Scientist: The target is a bacterial thioredoxin-like fold domain-containing protein, with this sequence: MDAVAYIDAEVIGFVNDTLVPLRLAAADPLLGPRYRIKWTPTLLILDAEGVEQYRTLGFYPPQELIPSLLLGIGKARFNQPDRPAACDCFSSIIDRYPASPQAPEALYLNGVSRYIETHDVANLVAIYDRLAAGYPDSPWLTRADPYRLLKK

The starting minibinder is: MSEEEKRYEKLIELALEAVESILNPDSSEDFSVEEIFPYLEVAVRYNPNPLMQKIFNIYKEFLSSDPEEKDKKFEEMKELLKEELEKLKKQ

Here is the predicted structure of the unmutated complex.
Amino acid sequence: MDAVAYIDAEVIGFVNDTLVPLRLAAADPLLGPRYRIKWTPTLLILDAEGVEQYRTLGFYPPQELIPSLLLGIGKARFNQPDRPAACDCFSSIIDRYPASPQAPEALYLNGVSRYIETHDVANLVAIYDRLAAGYPDSPWLTRADPYRLLKK
Amino acid sequence: MSEEEKRYEKLIELALEAVESILNPDSSEDFSVEEIFPYLEVAVRYNPNPLMQKIFNIYKEFLSSDPEEKDKKFEEMKELLKEELEKLKKQ
């Protein structure tokens, strides 16, 4: 099951370059119950302490799987924090996977990350403007609306 | 109520929602501690009243606090954010 999800050369390259990959049997008597594995395939992203940061279930085409992984890694970096590294992940989603469901959140968090790092309010205002232009139906646009307070 | 005042109130609501979500282990909301910073800084830029300045200072102290102090500071922030929101609704 897991092997089929990763036969695409782009997905294999991304996983090997970005993560420390682990493959576990669903019936693993220790780790299966620890992470509450109910379905296969299940993909987990864990931090160095083994705390779950992201989970996805089922088979995904590369266009959906890679942006999901990038978002999970980016959010883990955002929460550390390592905001420059988080921005690399979010920018990859925005630039390479703009049609993905993850792109609006990536755009939002990228702008917040840049704002925190620079204290330049233009980064917050840009979140609203870019979401309104590219993703007007996204709930992330609604979350960014109050940043319009910064426009004069 | 002006559009600016509505947006200010919304920032306070988002900050409170984030604090409550982070304090509640059963919450399904996906708020980050780091996300609170822009809510508070933008709010203080717009309305630098003493209560909001206190809330923002507690948040900044939170970032460098020991784990046991972090929950206490977040509980304090929650109560003060509720206080600010109550004042806005009475206006």
């Amino acid at each position: 099951m897991d092997a089929v999800a990763y036969i695409d050369a782009e997905v294999i390259g991304f996983v090997n370059d970005t993560l420390v990959p682990l493959r576990l049997a669903a019936a693993d008597p220790l780790l299966g119950p620890r992470y509450r594995i109910k379905w296969t395939p299940t993909l987990l992203i864990l931090d160095a302490e083994g705390v779950e940061q992201y989970r996805t279930l089922g088979f995904y085409p590369p266009q959906e799987l890679i942006p999901s992984l990038l978002l999970g890694i980016g959010k883990a970096r955002f929460n550390q924090p390592d905001r420059p590294a988080a921005c690399d992940c979010f920018s990859s989603i925005i630039d390479r996977y703009p049609a993905s469901p993850q792109a609006p959140e990536a755009l939002y968090l990228n702008g917040v990350s840049r704002y925190i790092e620079t204290h330049d309010v233009a980064n917050l205002v840009a979140i609203y403007d870019r979401l309104a232009a590219g993703y007007p139906d996204s709930p992330w646009l609604t979350r960014a609306d109050p940043y319009r307070l910064l426009k004069k | 109520m002006s559009e600016e005042e509505k947006r200010y109130e919304k920032l306070i609501e988002l900050a409170l929602e984030a604090v409550e979500s982070i304090l509640n282990p059963d919450s399904s909301e996906d708020f980050s501690v780091e996300e609170i910073f822009p809510y508070l800084e933008v709010a203080v830029r717009y309305n630098p009243n003493p209560l909001m300045q206190k809330i923002f200072n507690i948040y900044k102290e939170f970032l460098s606090s020991d784990p046991e102090e972090k929950d206490k500071k977040f509980e304090e922030m929650k109560e003060l954010l509720k206080e600010e929101l109550e004042k806005l609704k009475k206006q």

Colleague: All structures and binding outcomes here are computer predictions, not measurements.

Scientist: Round 1 is D30->N. This binder loop aspartate forms a salt bridge with target K75 but lies near the like-charged E105. Does the replacement raise, lower or preserve predicted binding?

Colleague: It preserves it, and the incumbent, our best design so far, stays. Asparagine only grazes target K75, E105, W140 and R143. Losing an attraction and a repulsion together may even out.

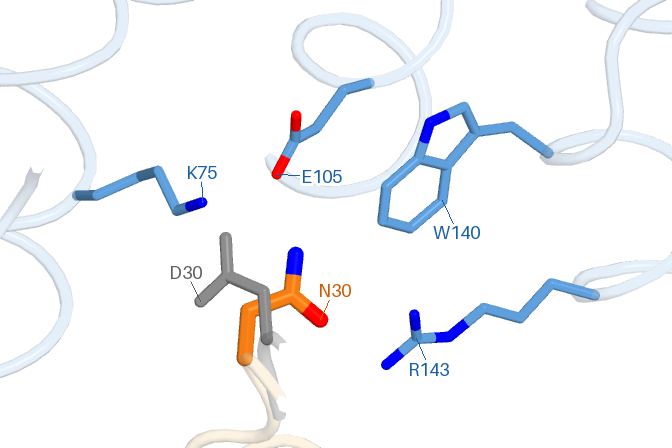
D30->N near target K75, E105, W140 and R143, with the old side chain gray, the new one orange and target residues blue. Each close-up shows one of several predicted models, with close polar atoms joined by dashes; only those that persist from model to model count as bonds in the text.

Scientist: Y39, in the binder's second helix, rests against target Y147. Is predicted binding preserved with Y39->N?

Colleague: No, it's reduced. Asparagine hardly reaches Y147, and the binder's D30 salt bridge and S32 hydrogen bond to target N79 disappear. The aromatic packing probably helps seat the helix.

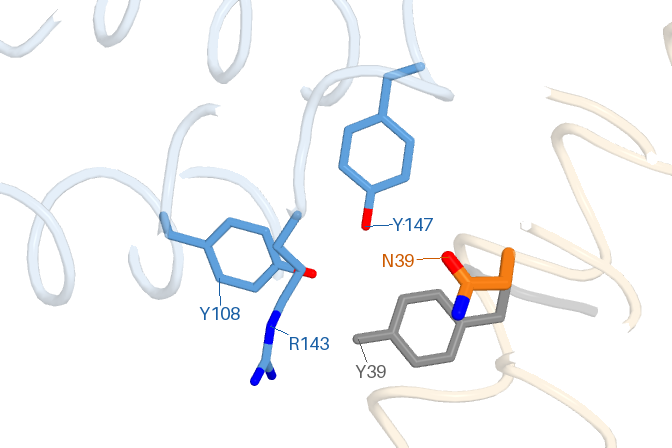
Y39->N with target Y108, R143 and Y147.

Scientist: R45, further along that helix, leans on target V121. Is R45->E a predicted improvement or regression?

Colleague: Neither; it performs on par. Glutamate just brushes target L150, while binder L11 gains contact with target Y147 and binder E41 hydrogen-bonds to target H119. Positive charge seems unnecessary here.

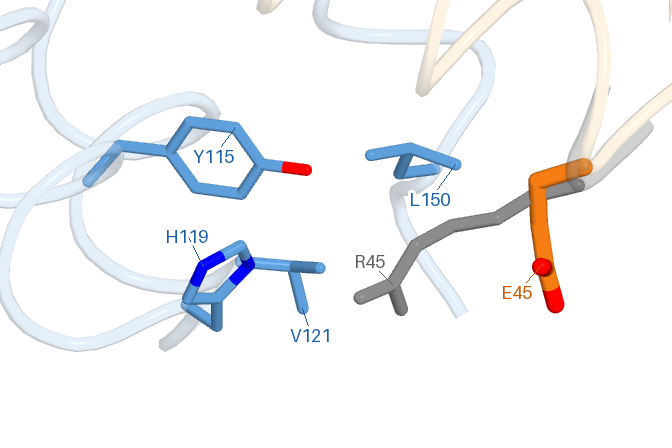
R45->E with target Y115, H119, V121 and L150.

Scientist: R7, in the binder's first helix, pairs with target D145 and lies against P146, L149 and the like-charged R148. What does R7->D do?

Colleague: It preserves predicted binding. Aspartate forms a salt bridge with R148 instead and still touches L149. With both charges on offer, the target can apparently partner either sign.

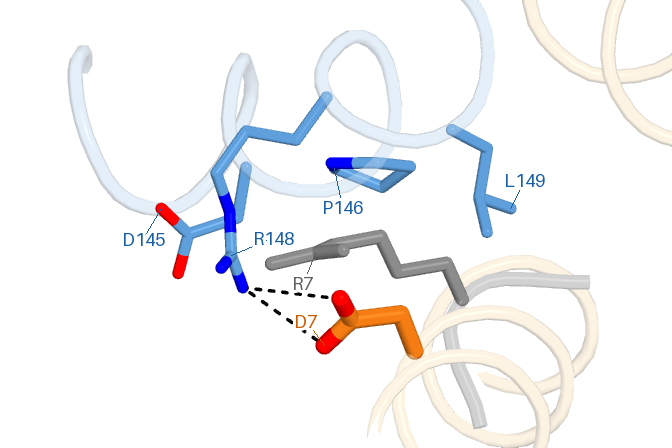
R7->D with target D145, P146, R148 and L149.

Scientist: Does binding hold up with R7->F, which puts a ring in place of that D145 partner?

Colleague: No, it's predicted to fall. Phenylalanine meets target P146, L149 and L150, but forms no salt bridge, and the binder shifts, rearranging its loop contacts. A charge pair here may help hold the pose.

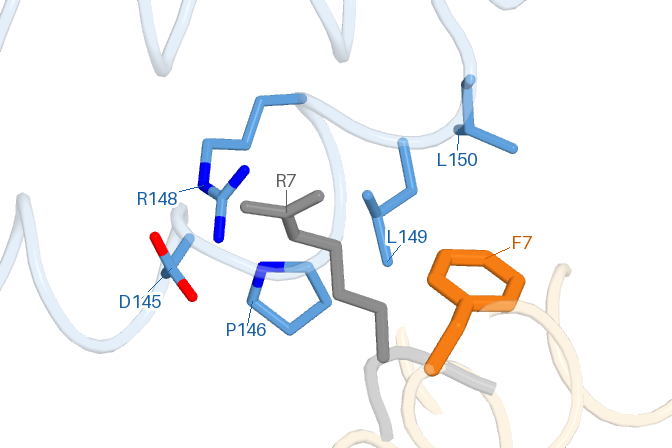
R7->F with target D145, P146, R148, L149 and L150.

Scientist: Y46, in the binder's second helix, touches target L149. Is Y46->A an improvement or a regression?

Colleague: Neither, by prediction. Alanine still touches L149, so the ring seems dispensable.

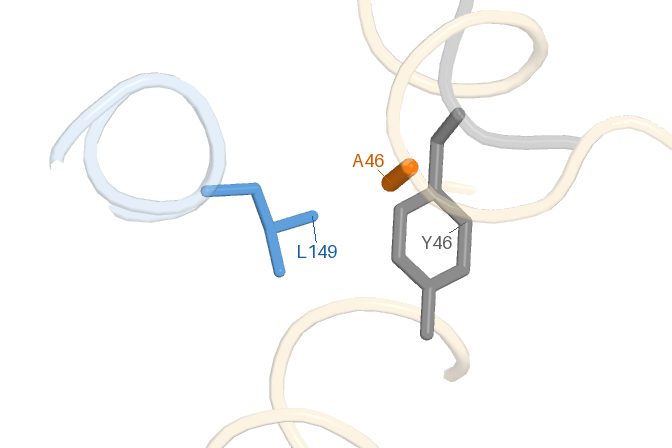
Y46->A beside target L149.

Scientist: Binder P38, also in the second helix, nestles among target V112, Y115, L124 and Y147. Which way does P38->K move binding?

Colleague: It lowers predicted binding sharply. Lysine keeps those neighbors and hydrogen-bonds to Y147, but binder E4, D30 and S32 lose interactions. A long, charged side chain probably suits this hydrophobic pocket poorly.

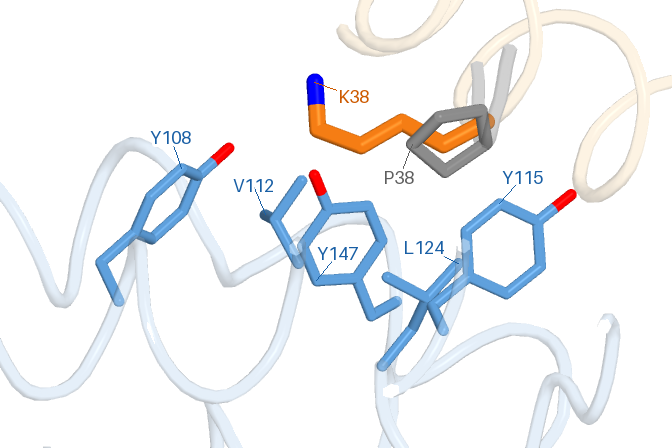
P38->K with target Y108, V112, Y115, L124 and Y147.

Scientist: Back to the binder tyrosine on target Y147. Is binding preserved with Y39->R?

Colleague: No, the prediction is weaker. Arginine hydrogen-bonds to target Y108, but gives up the Y147 packing and brings positive charge near target R143. Again, the missing ring is a likely cause.

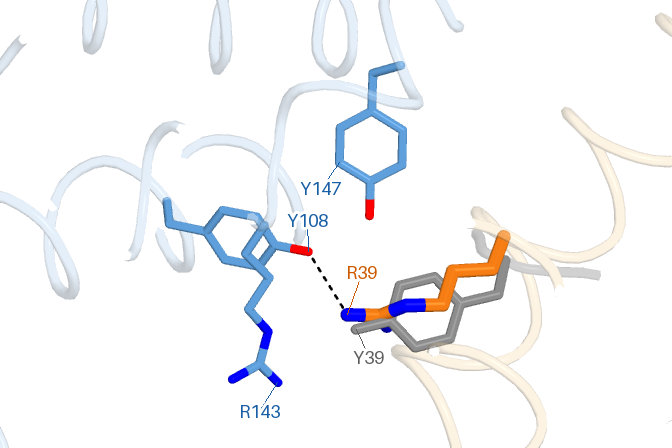
Y39->R with target Y108, R143 and Y147.

Scientist: V42, in the binder's second helix, sits against target Y147, L149 and L150. Is V42->R a step forward or back?

Colleague: A large predicted regression. No reliable bound arrangement emerges, so its contacts are unknown. Presumably this nonpolar patch cannot accommodate a bulky, charged residue.

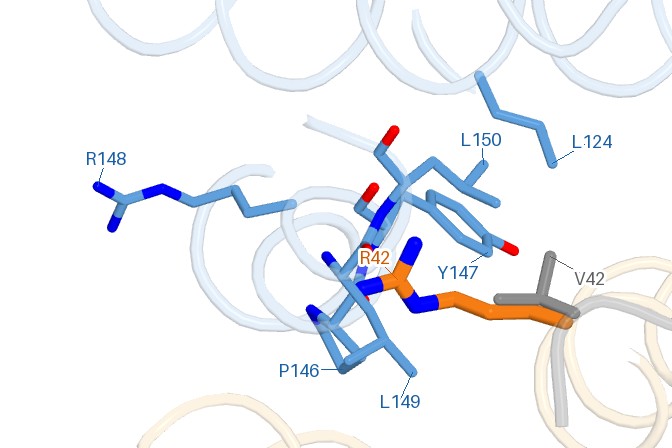
V42->R, laid onto the earlier design's pose, with target L124, P146, Y147, R148, L149 and L150.

Scientist: F37, in the same binder helix, lies against target Y115 and H119. Does F37->E raise, lower or preserve binding?

Colleague: It raises predicted binding, and this variant becomes the incumbent. Glutamate keeps the Y115 contact and hydrogen-bonds to H119. Binder E41 gains contact with target V121, though S32 loses its bond to target N79. A polar partner may suit the histidine better than a ring does.

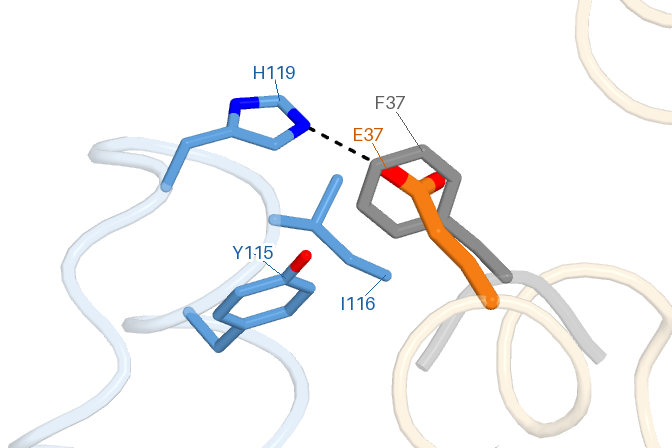
F37->E with target Y115, I116 and H119.

Scientist: With E37 in place, consider the binder proline among target V112, Y115, L124 and Y147. Is binding preserved with P38->A?

Colleague: Preserved and improved, by prediction, so the incumbent now carries F37->E/P38->A. Alanine loses V112 but keeps the others. Binder E35 gains a hydrogen bond to target Y108 and R45 reaches target L150, while E4 and E37 shed some packing. Unlike lysine, alanine is small and nonpolar, and it may allow a more regular helix than proline.

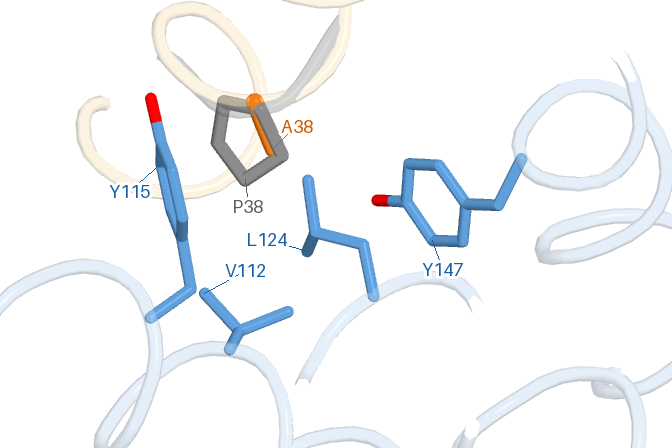
P38->A with target V112, Y115, L124 and Y147.

Scientist: In this incumbent, binder D30 still sits by target K75 and E105, and also has a backbone hydrogen bond with target R143. Is D30->N an improvement or a regression here?

Colleague: Neither; predicted binding is level. The backbone bond survives, and attraction and repulsion again vanish together, perhaps cancelling.

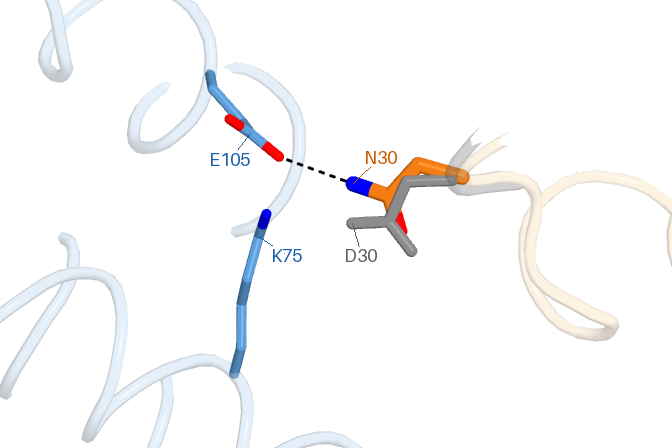
D30->N with target K75 and E105.

Scientist: What does Y46->V do, at the binder position touching target L149?

Colleague: It preserves predicted binding. Valine keeps that contact, as alanine did.

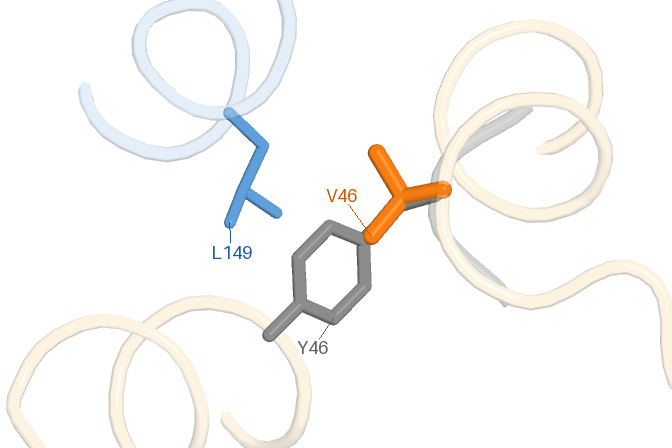
Y46->V beside target L149.

Scientist: L11, in the binder's first helix, rests on target P146. Does binding survive L11->A?

Colleague: Yes, it's essentially preserved in the prediction. Alanine still touches P146, and binder K10 and Y39 join it there, perhaps compensating, while contacts around target L149 and L150 reshuffle.

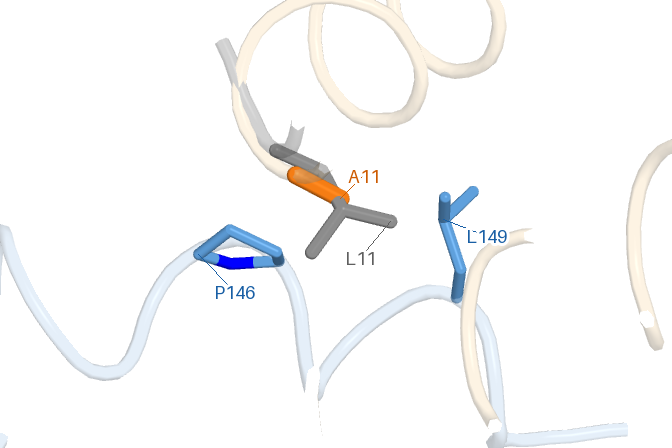
L11->A with target P146 and L149.

Scientist: Binder L14, a turn further along, also meets target P146. Is L14->F better or worse?

Colleague: It's predicted to be on par. Phenylalanine keeps P146 and extends to target T142 and R143, but the broader contact brings no evident gain.

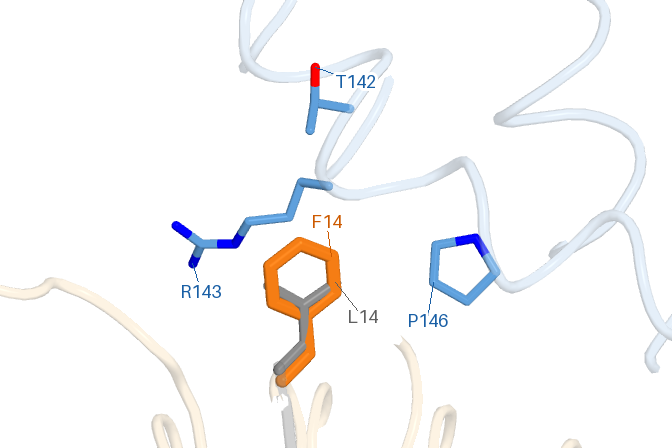
L14->F with target T142, R143 and P146.

Scientist: Does Y46->W, a larger binder ring against target L149, raise, lower or preserve binding?

Colleague: It preserves it in the prediction. Tryptophan also touches just L149, so size seems to matter little here.

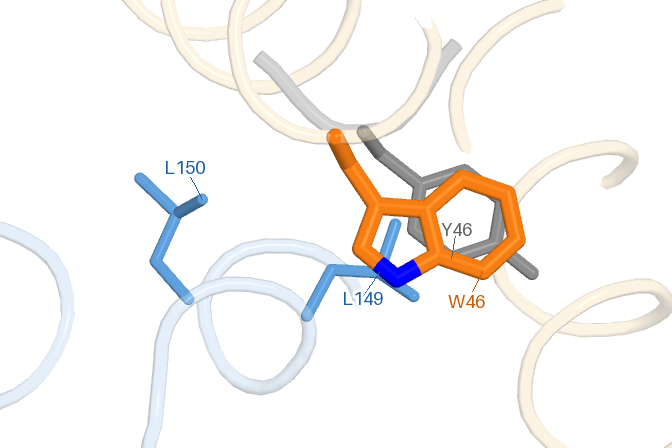
Y46->W with target L149 and L150.

Scientist: S32, in the binder's loop, lies against target F78. Is binding preserved with S32->I?

Colleague: Yes, it's computed to be about the same. Isoleucine stays on F78, binder E4 regains target L149, and binder D30 loses its salt bridge to target K75. A more hydrophobic residue offers no apparent net benefit.

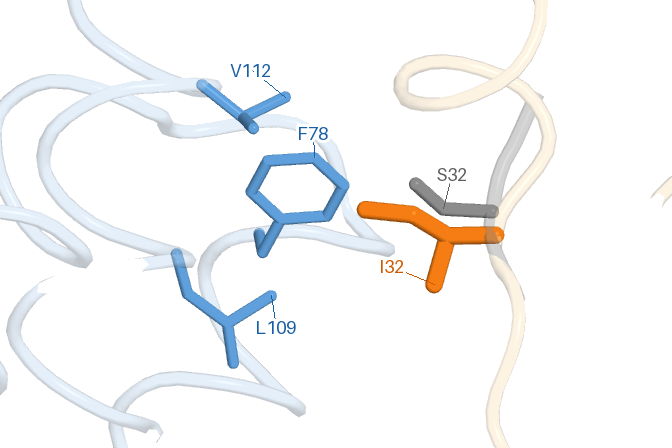
S32->I with target F78, L109 and V112.

Scientist: Binder Y39 now packs against target Y147 and hydrogen-bonds to target Y108 and the backbone of R143. Is Y39->A an improvement or a regression?

Colleague: A large predicted regression. Alanine loses those bonds and scarcely meets Y147. Binder V42 also loses Y147, and new contacts there from binder L11 and L14 don't make up for it. Tyrosine's ring and hydroxyl together probably anchor this region.

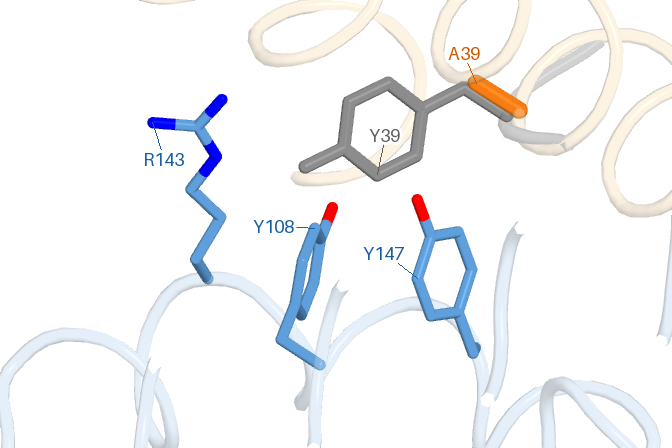
Y39->A with target Y108, R143 and Y147.

Scientist: Which design is best overall?

Colleague: The F37->E/P38->A variant, with a confidently modelled interface and far better predicted binding than the start: MSEEEKRYEKLIELALEAVESILNPDSSEDFSVEEIEAYLEVAVRYNPNPLMQKIFNIYKEFLSSDPEEKDKKFEEMKELLKEELEKLKKQ

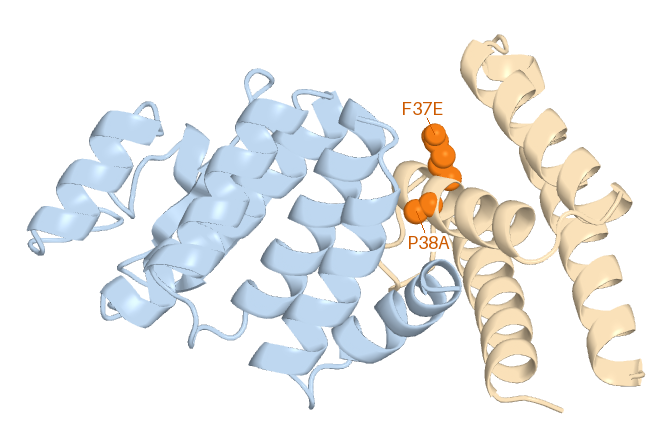
The final complex, target pale blue and binder pale orange, with side chains that differ from the start as orange spheres.

Scientist: What does this target want from a binder?

Colleague: The predictions favor a helix whose positions 38, 39 and 42 gather around target Y147. They favor small, nonpolar alanine at 38, against target Y115 and L124; tyrosine at 39, for packing and hydrogen bonds; and compact, hydrophobic valine at 42, against target L149 and L150. Avoid long, positive side chains at all three, and avoid shrinking 39.

Around that core, they favor glutamate at binder position 37 for target H119, and either charge over phenylalanine at 7. Binder E34 and E35 form modelled salt bridges with target R83 and R143, though neither is tested by replacement. Binder positions 11, 14, 30, 32, 45 and 46 tolerate the replacements tried, without a predicted gain.